Researcher: The target is NADH dehydrogenase [ubiquinone] 1 alpha subcomplex assembly factor 3 from Micromonas, possibly one domain of it: MGAGGSSVIDTYTERGFVVGGVEHRGSVFLYQDMTLLWKVKDIAEVTQASLTAAHALRPPPDLLIVGCGARIGALPRETAEFFRDGETAVEVLDTPNAVATYNILVQEGRSVAAAMILPRTEG

The starting nanobody is: EVQLQESGGGLVQAGGSLRLSCAASGSISSYSMIGWYRQAPGKQREVVAVILRFGSTGYVDSVKGRFTISRDNAKNTVYLQMNSLKPEDTAVYYCNVRDWRVPGYSEWGKGTLVTVSS

Here is the predicted structure of the unmutated complex.
Amino acid sequence: MGAGGSSVIDTYTERGFVVGGVEHRGSVFLYQDMTLLWKVKDIAEVTQASLTAAHALRPPPDLLIVGCGARIGALPRETAEFFRDGETAVEVLDTPNAVATYNILVQEGRSVAAAMILPRTEG
Amino acid sequence: EVQLQESGGGLVQAGGSLRLSCAASGSISSYSMIGWYRQAPGKQREVVAVILRFGSTGYVDSVKGRFTISRDNAKNTVYLQMNSLKPEDTAVYYCNVRDWRVPGYSEWGKGTLVTVSS
């Protein structure tokens, strides 16, 4: 009986994200009750191609939150332009704030997906 | 481009209350999300509370039940009511607006310092 809703991100480490009590090693893509491993490790690697799953989502989410790592960064210009006029808005935040914002929006019932890169500190 | 100015910060003892205001130079009613963030010394700026375009609000766990975000569109002002303040709430508080129709768009205020003494 309960309808499947979006899962929050329980926690994360240097190695992965815990979603619904299950650890996923590496970067993740989340929408509704689906969690996929995402091979992107750095914001500079984010392209239209690496976000193909986000573009193909049905129903399309209102918002995609991209967690770009330990420090705030920006999508490559070409990637940002690809999403400009689409149905899904894209917001880039550092991963700690991206996780917090994603969880807030999921708990408020918003149509949101997430693409989260691990927050690795530069040594 | 909207300009944001926070006020209402100050020194308060633990258990006390403060109300922060964020005055905008223009209309705030159409922004997708308006938020309060805070930055403690030596730490990154972190989200505290958000209010969405149509009024839904959300909070990080550490402030739920103690903080309330609200807005007055007629006055172009956003508020953060902070009750039961703890020393851990000490930070510079910033307001922020986002318009998801413009990729990457956000504007930040200048910040207001809140110091909570034990």

Numbering each chain sequentially, how does it sit?

Modeller: Structures and outcomes here are computed, not measured. The binder's framework hydrogen-bonds to target A70 and N97. Among its loops, M33 rests on target T101, L52 on L105 and R110, and W100 on L63, A89 and E91, while R98 forms a salt bridge with target E91.

Researcher: Binder L52 lies against target L105 and R110, and G58 grazes I104 and E108. Is complex formation favoured or disfavoured by L52→F/G58→R?

Modeller: Strongly disfavoured, in the prediction. No reliable pose emerges. Both replacements are larger, so crowding is plausible.

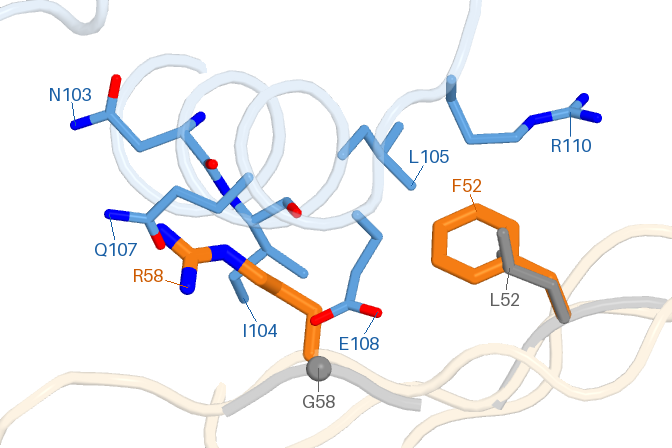
L52→F/G58→R overlaid on the earlier pose, with old side chains gray, new ones orange, and target residues including I104, L105, E108 and R110 blue. Each close-up shows one of several predicted models, with close polar atoms joined by dashes; the text counts only contacts that most of the models share.

Researcher: Binder G58 and Y59 both brush target I104. Tell me plainly whether G58→V/Y59→L helps or harms binding.

Modeller: It harms predicted binding greatly, leaving no dependable pose. Branched valine may fit poorly against the target helix, or the tyrosine may be missed.

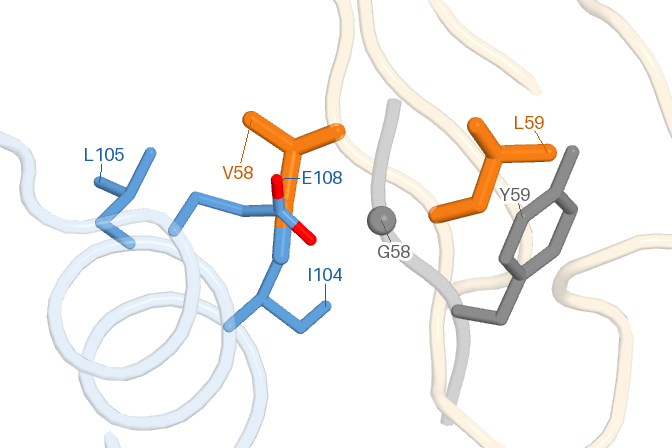
G58→V/Y59→L beside target I104, L105 and E108.

Researcher: Binder S30, F54 and G104 have no lasting target contacts. Is S30→G/F54→D/G104→V likely to make it stickier?

Modeller: Yes, it is predicted to be stickier, and this candidate becomes the incumbent. The pose shifts, with binder D54 and K64 forming salt bridges to target R110 and E108 respectively, although R98 loses its bridge to E91. Complementary charges probably contribute, but no edit is isolated.

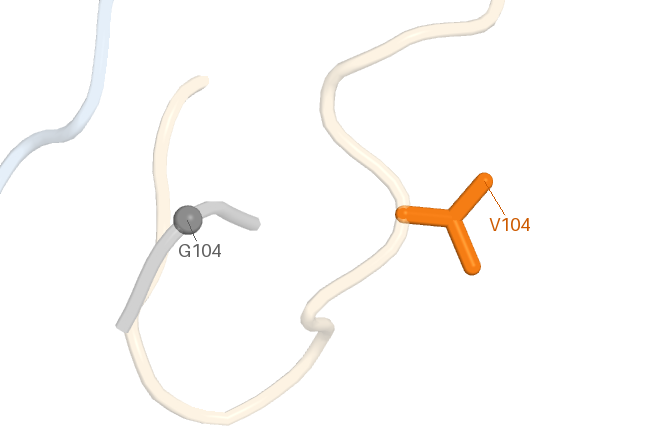
G104→V, with the old binder overlaid on the new pose and no target residue close enough to draw.

Researcher: Binder M33 now touches target E91 and T101, V50 skims T101 and L105, and Y105 has no steady partner. Does M33→E/V50→A/Y105→I favour complex formation?

Modeller: It is predicted to disfavour it heavily. There is no trustworthy pose to inspect, but glutamate beside target E91 could bring repulsion.

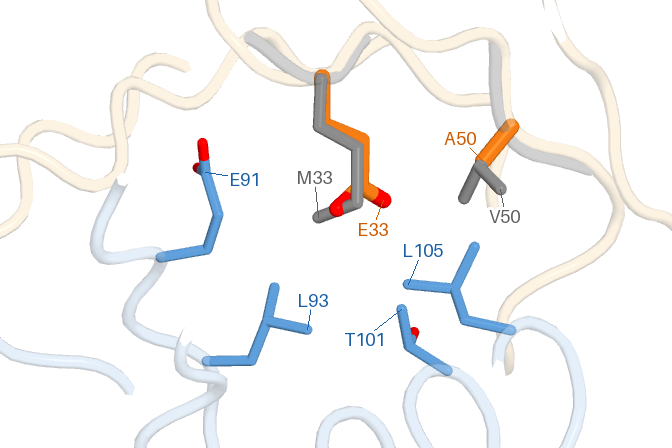
M33→E/V50→A overlaid on the earlier pose, with target E91, L93, T101 and L105.

Researcher: Binder D54 pairs with target R110, D99 grazes E91, and R101 lacks a regular contact. Does D54→S/D99→S/R101→G help or harm?

Modeller: It harms modelled binding. S54 and S99 lose touch with the target, G101 brushes A89, and the pose shifts. Binder R98 regains its bridge to E91, apparently too little to offset losses that include the R110 bridge.

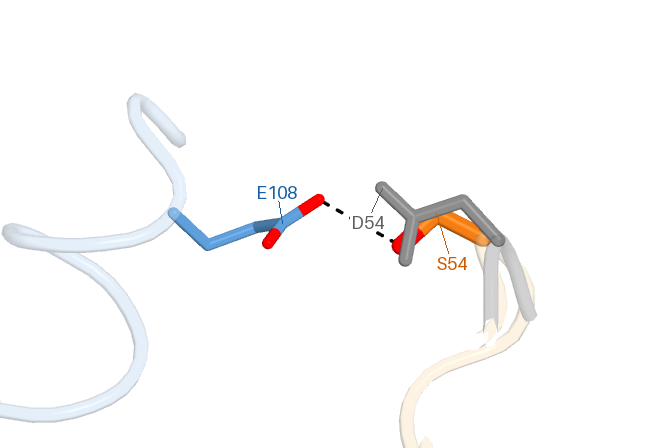
D54→S near target E108, with the old binder overlaid on the new pose.

Researcher: Binder S32 skims target A89 and E91, while L52 and D54 both engage R110. Is S32→H/L52→M/D54→Y likely to be stickier?

Modeller: No, far less sticky by prediction, with no credible placement. Tyrosine cannot replace aspartate's charge, though the other edits may also cost something.

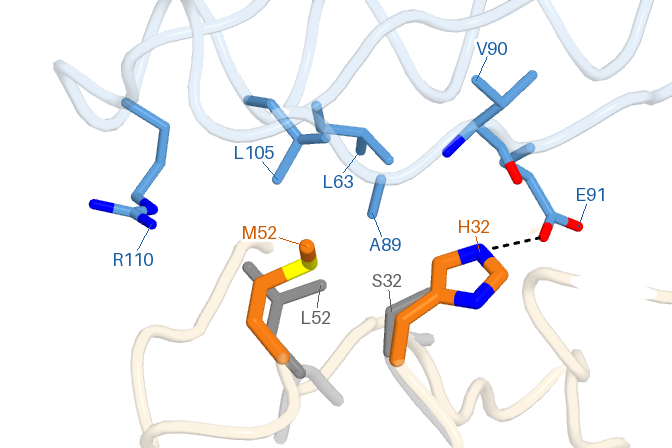
S32→H/L52→M with target L63, A89, E91, L105 and R110.

Researcher: Binder S56 hydrogen-bonds to target R110, and Y105 still lacks a steady partner. Is formation favoured or disfavoured by S56→G/Y105→F?

Modeller: Favoured, as computed, making this the incumbent. G56 only brushes R110, while F105 replaces binder R98 against target I72. Shedding the hydroxyl may suit that nonpolar side chain, but the glycine could contribute too.

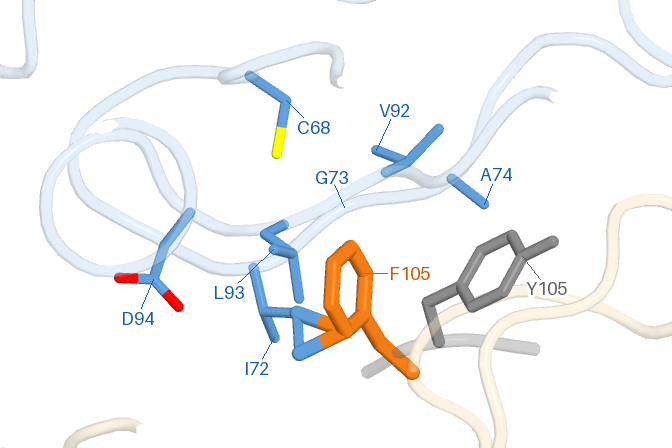
Y105→F among target residues including I72, V92 and L93.

Researcher: Binder D54 bridges to target R110, V104 now meets V92, and F105 meets I72. Does reverting them with D54→F/V104→G/F105→Y help or harm?

Modeller: It harms predicted binding severely. F54 and Y105 hold no steady contact, and G104 merely grazes V92. This suggests that the bridge and the nonpolar contacts matter collectively.

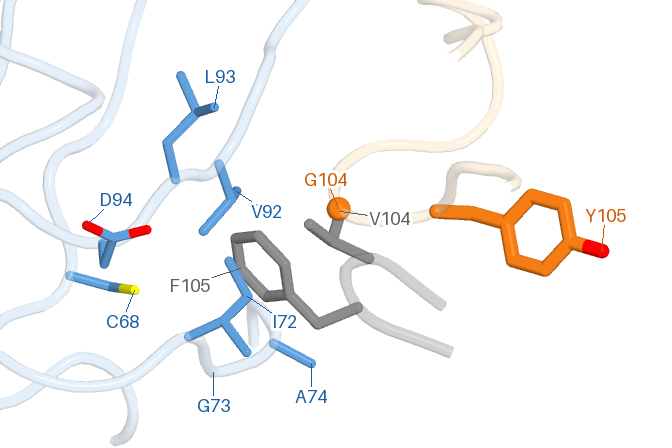
V104→G/F105→Y near target I72, V92 and L93.

Researcher: Binder L52 now nestles among target L63, L105 and R110, with F105 on I72. Would L52→T/F105→P make it stickier?

Modeller: No, it is expected to be much less sticky, and its pose is unresolved. Threonine offers less nonpolar surface than leucine, and proline may distort CDR3.

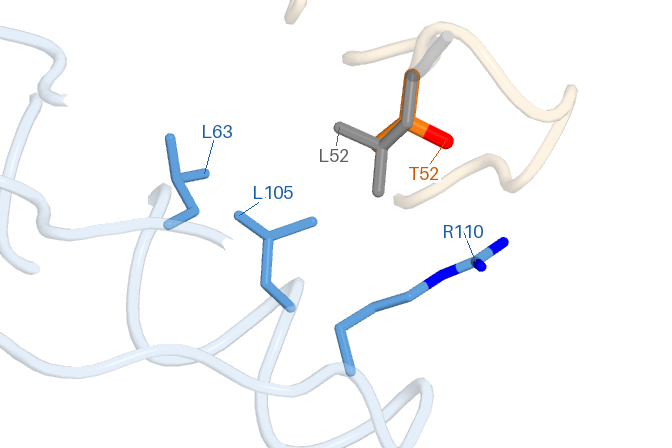
L52→T with target L63, L105 and R110.

Researcher: Binder I34 has no stable contact, G58 skims target I104 and E108, and F105 touches I72. Is formation favoured by I34→L/G58→A/F105→Y?

Modeller: Predicted formation is about unchanged, so the incumbent stays. A58 settles against I104, and Y105 gives up I72, which binder R98 takes back. Gains and losses may cancel, or each may be small.

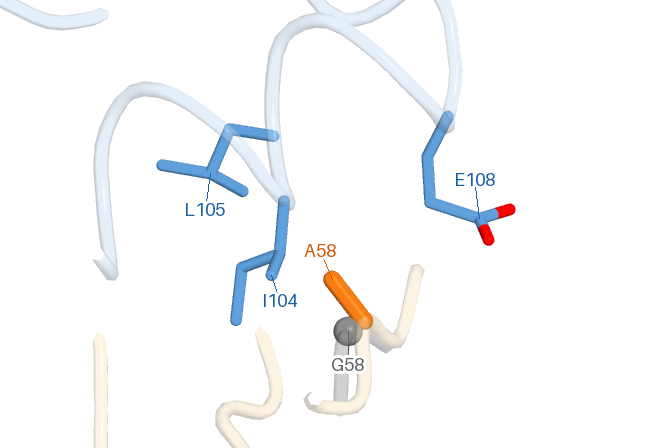
G58→A beside target I104, L105 and E108.

Researcher: Binder G56 brushes target R110, and R98 lies along E91 and L93. Plainly, does G56→P/R98→K help or harm?

Modeller: It harms computed binding badly. K98 bridges to E91 and P56 grazes E108 and R110, but the pose shifts. Binder M33 loses its packing and K64 its bridge, which may outweigh the new charge pair.

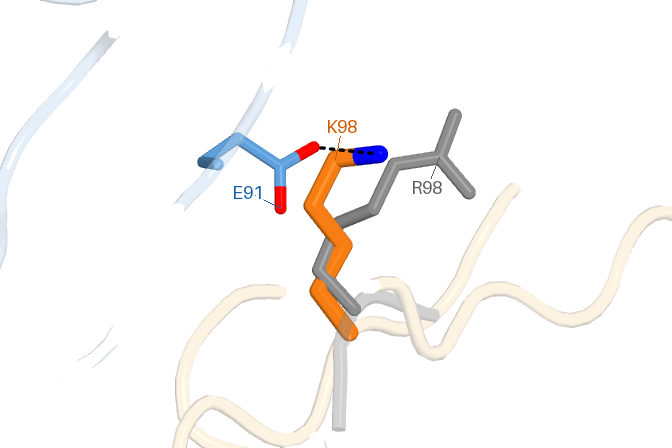
R98→K beside target E91, with the old binder overlaid on the new pose.

Researcher: Binder S32 skims target L63, A89 and E91, L52 contacts L63, L105 and R110, and Y59 grazes I104. Is S32→R/L52→V/Y59→F likely to be stickier?

Modeller: No, the prediction is far less sticky. R32 hydrogen-bonds to target E87's backbone and rests on A89, and F59 still grazes I104. V52 scarcely reaches leucine's partners, making its shorter side chain the likeliest cause.

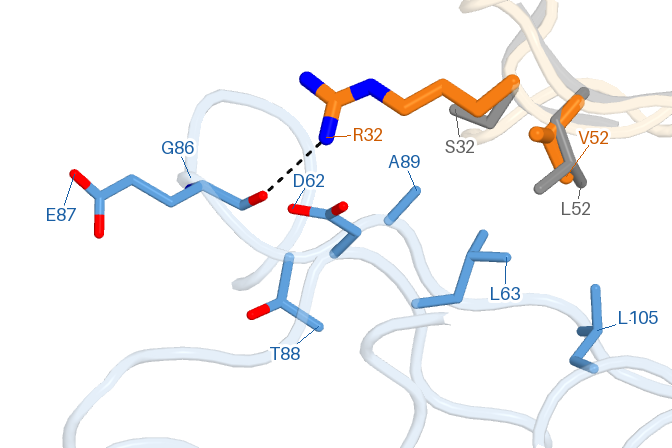
S32→R/L52→V with target L63, E87, A89 and L105.

Researcher: Binder L52 has those same partners, G56 brushes target R110, and R98 touches E91 and L93. Is formation favoured or disfavoured by L52→E/G56→Q/R98→N?

Modeller: Sharply disfavoured, as modelled, without a convincing pose. A carboxylate probably suits the target's leucines poorly, and asparagine lacks arginine's reach and charge.

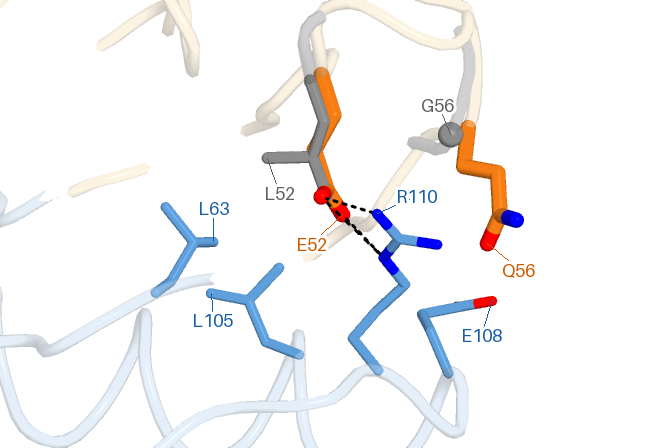
L52→E/G56→Q with target L63, L105, E108 and R110.

Researcher: Binder R98 rests on target E91 and L93, and V104 on V92. Does R98→I/V104→T help or harm?

Modeller: It greatly harms predicted binding, and the binder cannot be placed reliably. Removing positive charge near E91 or adding a hydroxyl against V92 could be responsible.

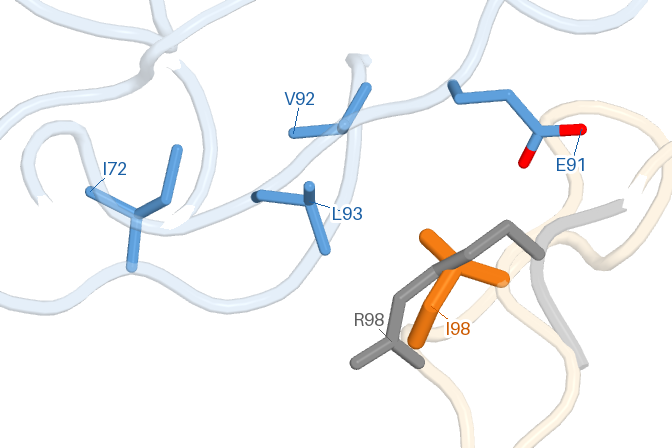
R98→I with target I72, E91, V92 and L93.

Researcher: Binder D54 pairs with target R110, and T57 lightly touches E108. Is D54→P/T57→N likely to make it stickier?

Modeller: No, much less sticky in the prediction. The pose shifts, the backbones of P54 and G55 hydrogen-bond to R110, and N57 still skims E108. The salt bridges to R110 and E108 disappear, and the new bonds seem a poor substitute.

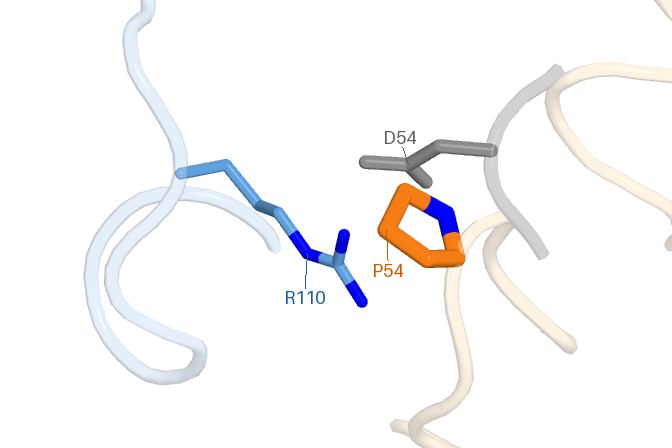
D54→P beside target R110.

Researcher: Which design comes out best overall?

Modeller: The incumbent carrying S30→G/F54→D/S56→G/G104→V/Y105→F. It is predicted to bind far better than the start, with moderate confidence in its interface.

Its sequence is: EVQLQESGGGLVQAGGSLRLSCAASGSISGYSMIGWYRQAPGKQREVVAVILRDGGTGYVDSVKGRFTISRDNAKNTVYLQMNSLKPEDTAVYYCNVRDWRVPVFSEWGKGTLVTVSS

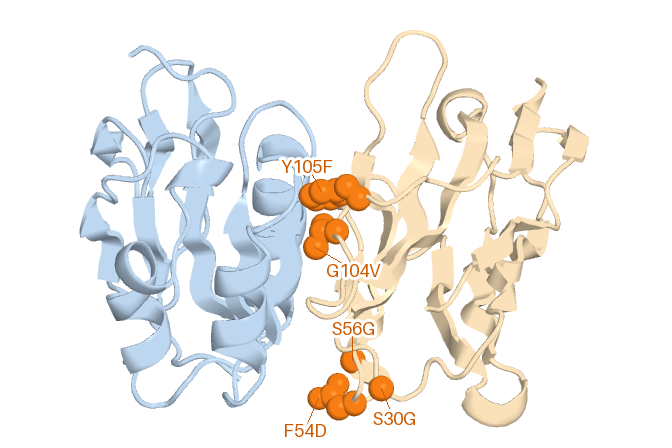
The final complex, with the target pale blue, the binder pale orange, and side chains that differ from the start as orange spheres.

Researcher: What does this target want from a binder?

Modeller: The predictions favour complementary charges beside nonpolar packing. Binder D54 pairs with target R110, and binder K64 with E108. Nearby, leucine at binder 52 fits against target L63, L105 and R110. Every candidate replacing L52 or D54 fares worse, though always with other edits present.

In CDR3, they favour nonpolar V104 and F105 against target V92 and I72, although tyrosine at 105 is tolerated in one combination. The long binder side chains M33 and R98 lie against target E91, reaching T101 and L93 respectively. Binder W100 on target A80 and R84, W108 on I72, and backbone bonds from R45 and V47 to N97 complete the interface, though no edit probes them.

The predictions favour keeping binder 58 small, as glycine or alanine. They argue against acids at 33 or 52, shortening L52 or R98, and prolines at 54, 56 or 105, with the caution that each comes from combined edits.